# Editing a nanobody against a DUF59 protein

The target, a DUF59 domain-containing protein from Nitrososphaerota: MDKEKVLDQIWENLSYVIDPEVGVSILDLNLVQKLELSDDGTVNIEVRMTTPACPAMLAYQLANDVVEALKKVPEVKKINFKLLDHYMADQINEAIKESLEEKPA

The starting nanobody: EVQLAESGGGLVEPGGSLRLSCAASGRTISKLPMGWGRQAPGKQRELVATIFSRSFKEYVDSVKGRFTISRDNAKNTVYLQMNSLKPEDTAVYYCNAKRLLFGGKSEESWGQGTQVTVSS

Here is the predicted structure of the unmutated complex.
């Protein structure tokens, strides 16, 4: 794959992910702390919350939107997602992992 | 669109138990965050329990340890097991479904409610 082109597409898709509490793109808020693309199409992404105590539903929604943005890129074959800086981060990360292990829609 | 029908409410003495059921139709709920809210007279509705997945459930402090939310995907049904009921648990209980849409948007559905009364 052309990793530079795929990474550009990943960043473009992530630009449309909105922090539902603040109402702006997670890129404008610098919430993406890690983004790595492997040759086999594996993405490792870490995203932090601006407000660690924000409602768990909003943090869960942001996590789902990140995953959905990555799924729209055909070259992305596997997603390893980690939410940082939230009081429910462990539970959210496990729920996202469970969702990614289920069949695609 | 999802339609929600609650059942299982009633009158119970303090310390008693009730199990609420929420039958969903129109959409499979297995991938939706589901919840229970309650509204006591003169108060705003509050979510008291949410199930995001089998491993991810959230409760407000006032019901933690006493209430358990669960989901049976085969029956498309959500439950609230309420134990050690107190008079302050008296409220209309509403089932809630939230469909997450990309871009921080969501669609929310509530049932019509079931009355729980805890009284001597």
């Amino acid at each position: 794959m052309d990793k530079e082109k795929v990474l550009d597409q990943i960043w473009e898709n992530l630009s449309y992910v909105i922090d539902p509490e603040v109402g702006v793109s997670i890129l404008d808020l610098n919430l993406v702390q890690k983004l790595e693309l492997s040759d086999d199409g594996t993405v490792n992404i870490e995203v932090r919350m601006t407000t660690p105590a924000c409602p768990a539903m909003l943090a869960y929604q942001l996590a789902n939107d990140v995953v959905e943005a990555l799924k729209k890129v055909p070259e992305v074959k596997k997603i390893n997602f980690k939410l940082l800086d939230h009081y429910m981060a462990d539970q959210i990360n496990e729920a996202i992992k469970e969702s990614l292990e289920e069949k695609p829609a | 669109e999802v339609q929600l029908a609650e059942s299982g409410g009633g009158l119970v003495e303090p310390g008693g138990s009730l199990r609420l059921s929420c039958a969903a139709s129109g959409r499979t709920i297995s991938k939706l965050p589901m919840g229970w809210g309650r509204q006591a007279p003169g108060k705003q509705r509050e979510l008291v329990a949410t199930i995001f997945s089998r491993s991810f459930k959230e409760y407000v402090d006032s019901v933690k340890g006493r209430f358990t939310i669960s989901r049976d995907n085969a029956k498309n049904t959500v439950y609230l097991q309420m134990n050690s009921l107190k008079p302050e648990d008296t409220a209309v209980y509403y089932c809630n479904a939230k469909r997450l849409l990309f871009g921080g948007k969501s669609e929310e559905s509530w049932g019509q409610g079931t009355q729980v009364t805890v009284s001597s």

The site is mostly helical. The binder's CDR2 meets target residues A56 to Y60 and Y87 to E98, while CDR3 lies along Q61 to A69 and reaches Y16 and V17. Numbering is sequential along each chain, with no antibody scheme.

All structures and outcomes here are computed, and none comes from an experiment. Each variant is built on, and compared with, the best design so far, called the reference.

## S55P+F56H

In CDR2, S55 hydrogen-bonds to target E98, and F56 packs against target Y60, M88, Q91, I92 and A95. What do proline and histidine do here?

Result: Predicted binding is greatly reduced, and no reliable pose emerges. Proline removes a hydroxyl and histidine brings polarity to a largely nonpolar patch, so either could be responsible.

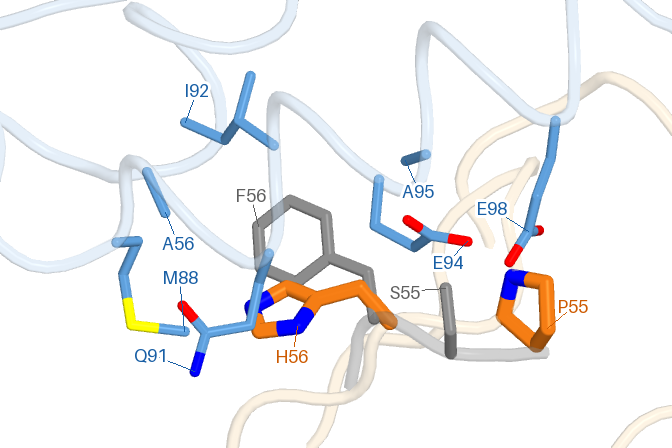
S55P+F56H laid onto the earlier pose near target M88, I92 and E98, with old side chains gray, new ones orange and target residues blue. Throughout, dashed lines are the polar contacts of just the one model drawn; a bond that most other predictions lack is treated as absent in the text.

## F56M

How does methionine compare with the F56 ring on that patch?

Result: Predicted binding is improved, and this variant becomes the reference. M56 touches the same target residues, so the gain may reflect a flexible nonpolar chain fitting them more comfortably.

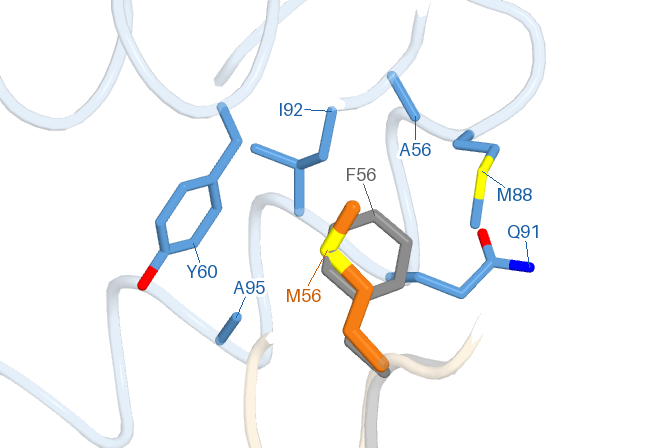
F56M with target Y60, M88, Q91, I92 and A95.

## S55K+G103L

S55 rests on target E94 and bonds to E98, while the backbone of G103 in CDR3 bonds to target D65. What follows from enlarging both?

Result: The calculation strongly disfavors the pair. The pose shifts, K55 touches both glutamates without the hydrogen bond, and L103 only grazes target P20 and G23. Binder R54 gains a salt bridge to target E98, but L101 loses its bond to target Q61, suggesting that CDR3 is displaced.

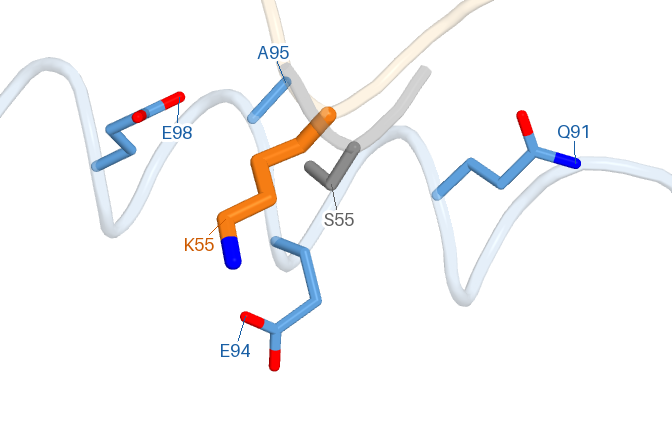
S55K with target Q91, E94, A95 and E98.

## S53M+F102H

S53 touches target A95 and bonds to E98. Binder F102 lies against target Y16, V17, D65, E68 and A69. How do methionine and histidine fare?

Result: This variant comes out far behind in the prediction. M53 reaches target S99 but lacks the bond to E98. H102 finds no stable contact, and binder G103 and G104 release target D65. The phenyl ring may anchor this loop, although its edit is not isolated.

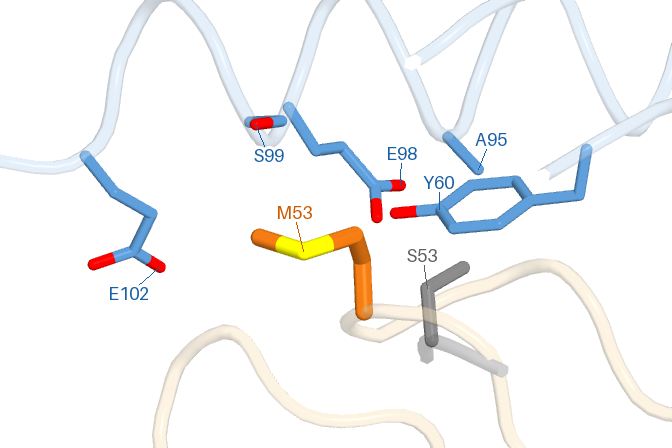
S53M with target A95, E98 and S99.

## P33R

P33 in CDR1 sits against target M57 and Y60. What happens with arginine there?

Result: The edit is predicted to be highly deleterious, leaving no dependable pose. A long, charged side chain probably cannot fit where compact proline meets this hydrophobic surface.

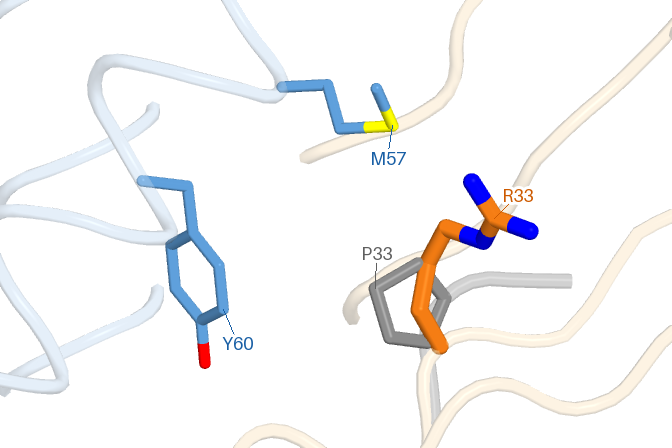
P33R with target M57 and Y60.

## M56T+G103H

M56 covers the patch around target M88 and I92, and G103 bonds to target D65. What is the effect of threonine and histidine?

Result: Predicted binding falls sharply, and the complex cannot be modelled confidently. Threonine may be too short and polar for the patch, or histidine may disturb the glycine turn.

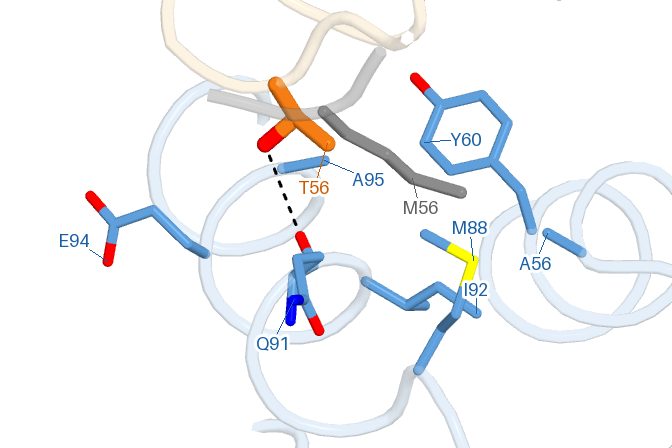
M56T with target Y60, M88, I92 and A95.

## R54I+G103K

R54 in CDR2 only brushes target E98, while G103 bonds to target D65. What do isoleucine and lysine change?

Result: The pair is predicted to impair binding severely. I54 remains peripheral, and K103 ends up skimming target P20 in a shifted pose. Binder L101 loses target Q61 and F102 loses target Y16, which hints at the glycine edit without proving it responsible.

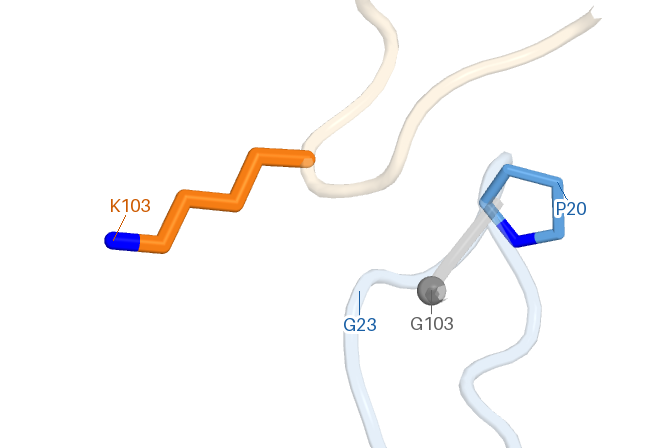
G103K near target P20 and G23, with the old binder laid onto the new pose.

## F52Y+K98V

F52 in CDR2 packs against target A56, M57 and Y60, and binder K98 in CDR3 also touches M57. How do tyrosine and valine compare?

Result: The variant comes out ahead in the prediction and becomes the reference, carrying both edits along with F56M. Y52 keeps the packing and adds a hydrogen bond to the backbone of target M57. V98 meets that methionine without bringing a charge. Either edit, or both, could supply the gain.

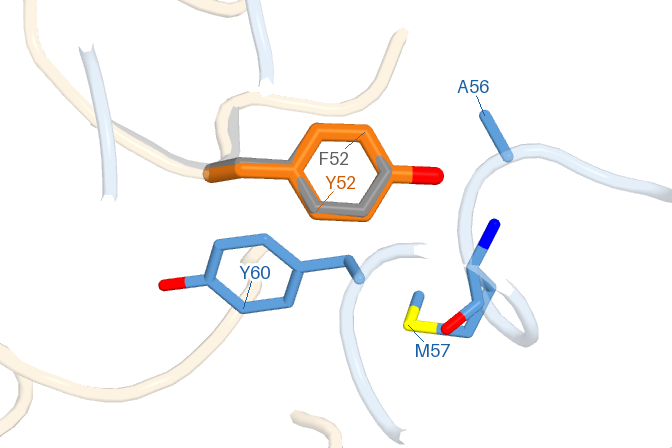
F52Y with target A56, M57 and Y60.

## Y52R

Y52 lies on target A56, M57 and Y60 and bonds to the M57 backbone. What does arginine do in its place?

Result: Predicted binding is much reduced, with no trustworthy pose. Arginine can donate hydrogen bonds, but this surface seems to prefer the uncharged ring shared by phenylalanine and tyrosine.

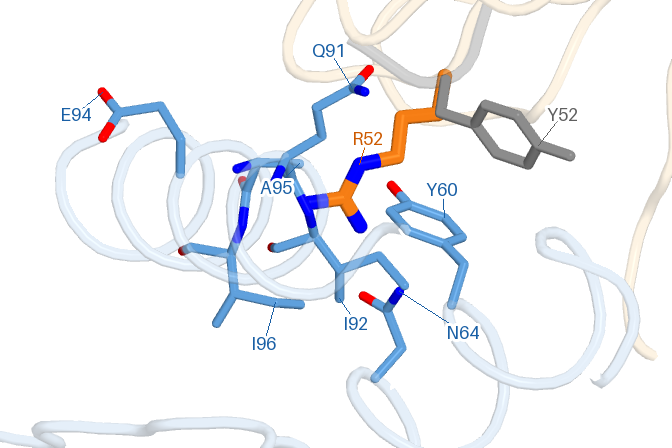
Y52R laid onto the earlier pose near target Y60, N64 and I92.

## L100S+G103L

L100 in CDR3 packs against target Y60 and Q61, and G103 bonds to target D65. What if the first shrinks and the second grows?

Result: The calculation disfavors the variant. S100 makes only glancing contact with target Q61 and D65, while L103 settles on target Y16 and I18. The backbone bond to Q61 passes from binder L101 to G104, and M56 loses target Y60. The new packing apparently does not repay the losses.

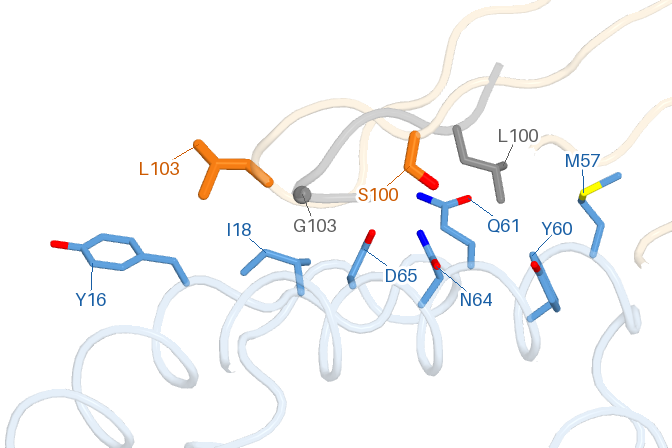
L100S+G103L with target Y16, I18, Y60, Q61 and D65.

## S53I+L100Q

S53 touches target A95 and bonds to E98, while L100 rests on target Y60 and Q61. How does reversing the polarity of each play out?

Result: The variant falls far behind in the prediction and yields no credible pose. Isoleucine cannot make serine's side-chain bond, and glutamine is a less hydrophobic partner for Y60, so both may contribute.

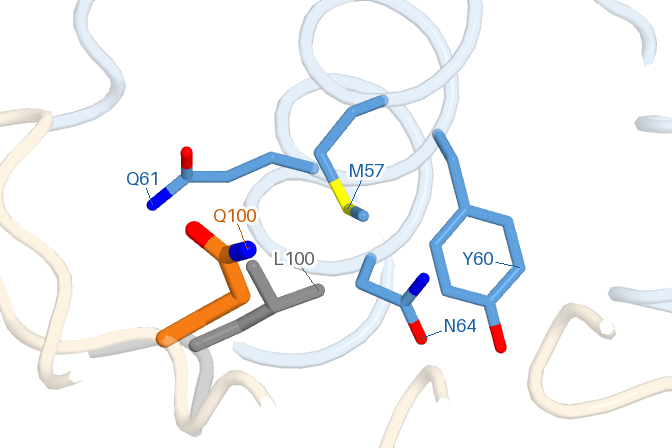
L100Q laid onto the earlier pose near target M57, Y60 and Q61.

## S55E

S55 touches target E94 and bonds to E98. How does glutamate behave here?

Result: The edit is predicted to be deleterious. E55 just grazes target Q91, and neither it nor binder S53 now bonds to E98. Repulsion from the target's glutamates is the likely cause.

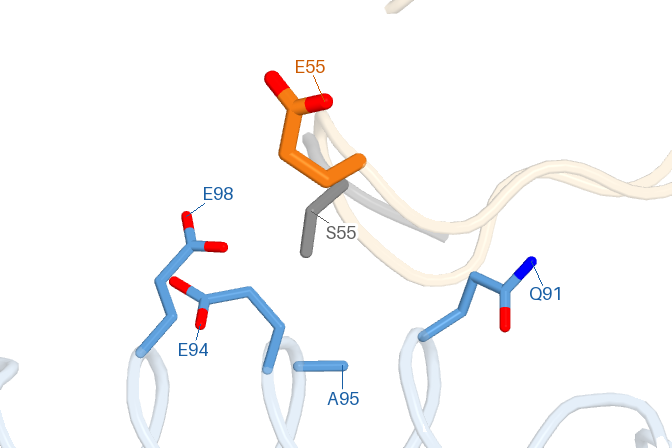
S55E with target Q91, E94 and E98.

## S55T+K105R

S55 bonds to target E98, and the backbone of K105 in CDR3 bonds to target Q61. What do two conservative edits bring?

Result: Predicted binding is essentially unchanged, so the reference stays. T55 and R105 preserve those bonds, which may explain the tolerance, although binder S53 loses its own bond to E98.

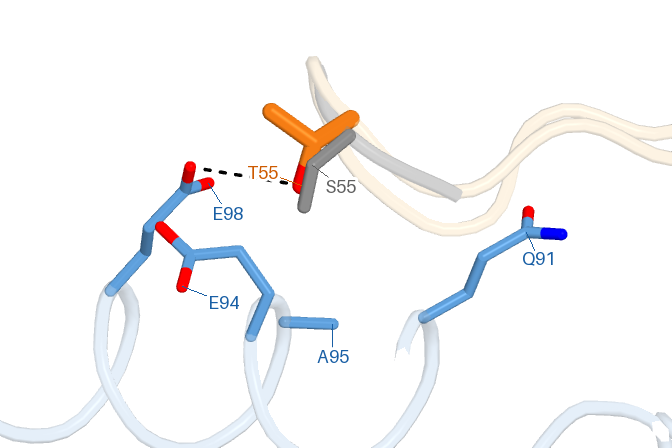
S55T with target Q91, E94, A95 and E98.

## S53Y+S55H

Binder S53 and S55 both bond to target E98. What happens when each becomes a ring?

Result: The pair is predicted to impair binding. Y53 lies on target A95, E98 and S99 and bonds to target E102, but H55 has no lasting contact. The new bond seemingly fails to make up for those lost at E98.

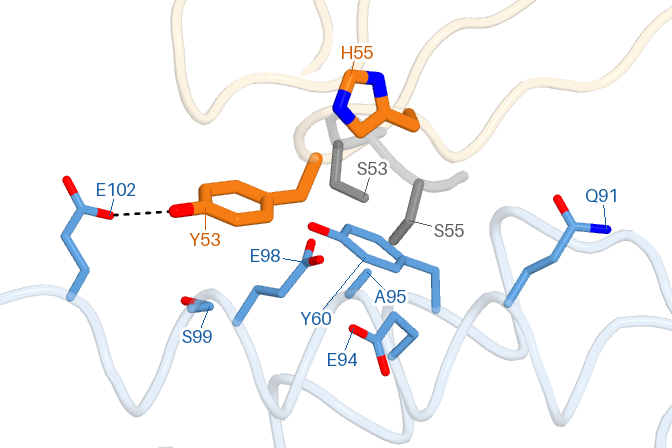
S53Y+S55H with target A95, E98, S99 and E102.

## K105R

K105 bonds to target Q61 through its backbone. What does arginine do alone?

Result: The edit is predicted to be neutral and is not kept. R105 makes the same backbone bond, which presumably depends little on which basic side chain is present.

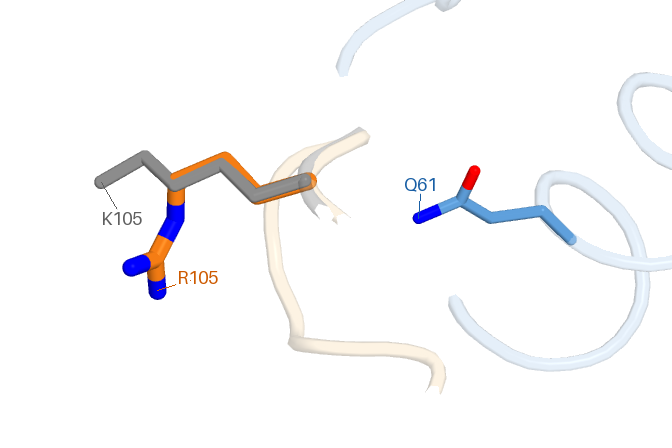
K105R with target Q61.

## S55T

S55 sits against target E94 and bonds to E98. What does threonine do alone?

Result: Predicted binding is about the same, and the reference stands. T55 keeps both contacts, probably thanks to its similar size and hydroxyl. Binder S53 loses its bond to target E98, while K31 gains a salt bridge to target E102.

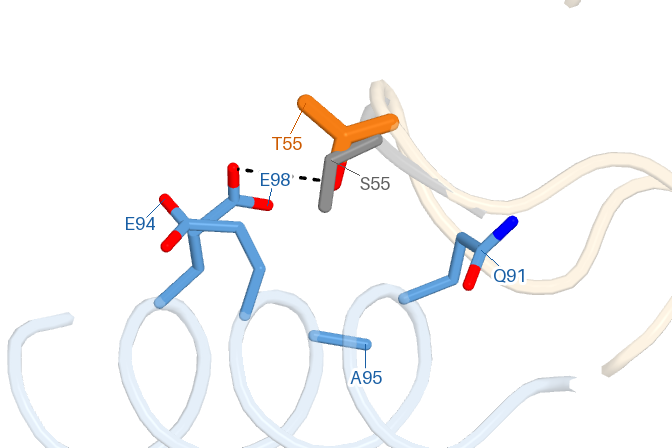
S55T with target Q91, E94, A95 and E98.

## The overall best design

The best design is F52Y+F56M+K98V, which has a confidently modelled interface and improved predicted binding over the start.

Its sequence: EVQLAESGGGLVEPGGSLRLSCAASGRTISKLPMGWGRQAPGKQRELVATIYSRSMKEYVDSVKGRFTISRDNAKNTVYLQMNSLKPEDTAVYYCNAVRLLFGGKSEESWGQGTQVTVSS

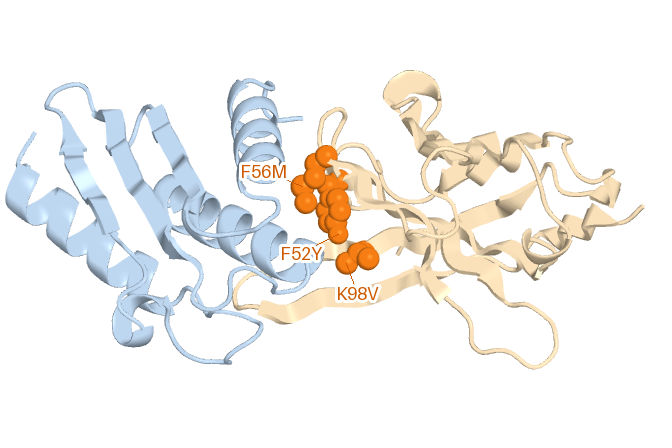
The whole final complex, target pale blue and binder pale orange, with side chains that differ from the start as orange spheres.

## What this target wants from a binder

The predictions favor uncharged packing around target M57 and Y60: compact proline at binder position 33, an aromatic ring at 52 and leucine at 100. Tyrosine at 52 and valine at 98 are favored as a pair. At binder position 56, methionine suits the patch around target M88 and I92 better than phenylalanine.

Near target E94 and E98, the calculations prefer small hydroxyl side chains, with serine at binder position 53 and serine or threonine at 55. Binder E58 bonds to target Y87 but is untested.

In CDR3, the favored designs keep F102 against target Y16 and V17, with backbone bonds from L101 and K105 to target Q61 and from G103 and G104 to target D65. Position 105 accepts lysine or arginine.

The predictions argue against arginine at binder position 33 or 52 and glutamate at 55. Variants that replace G103, enlarge S53 or put polar residues at 56, 100 or 102 also fall behind, though always with a second edit present, so those warnings are less certain.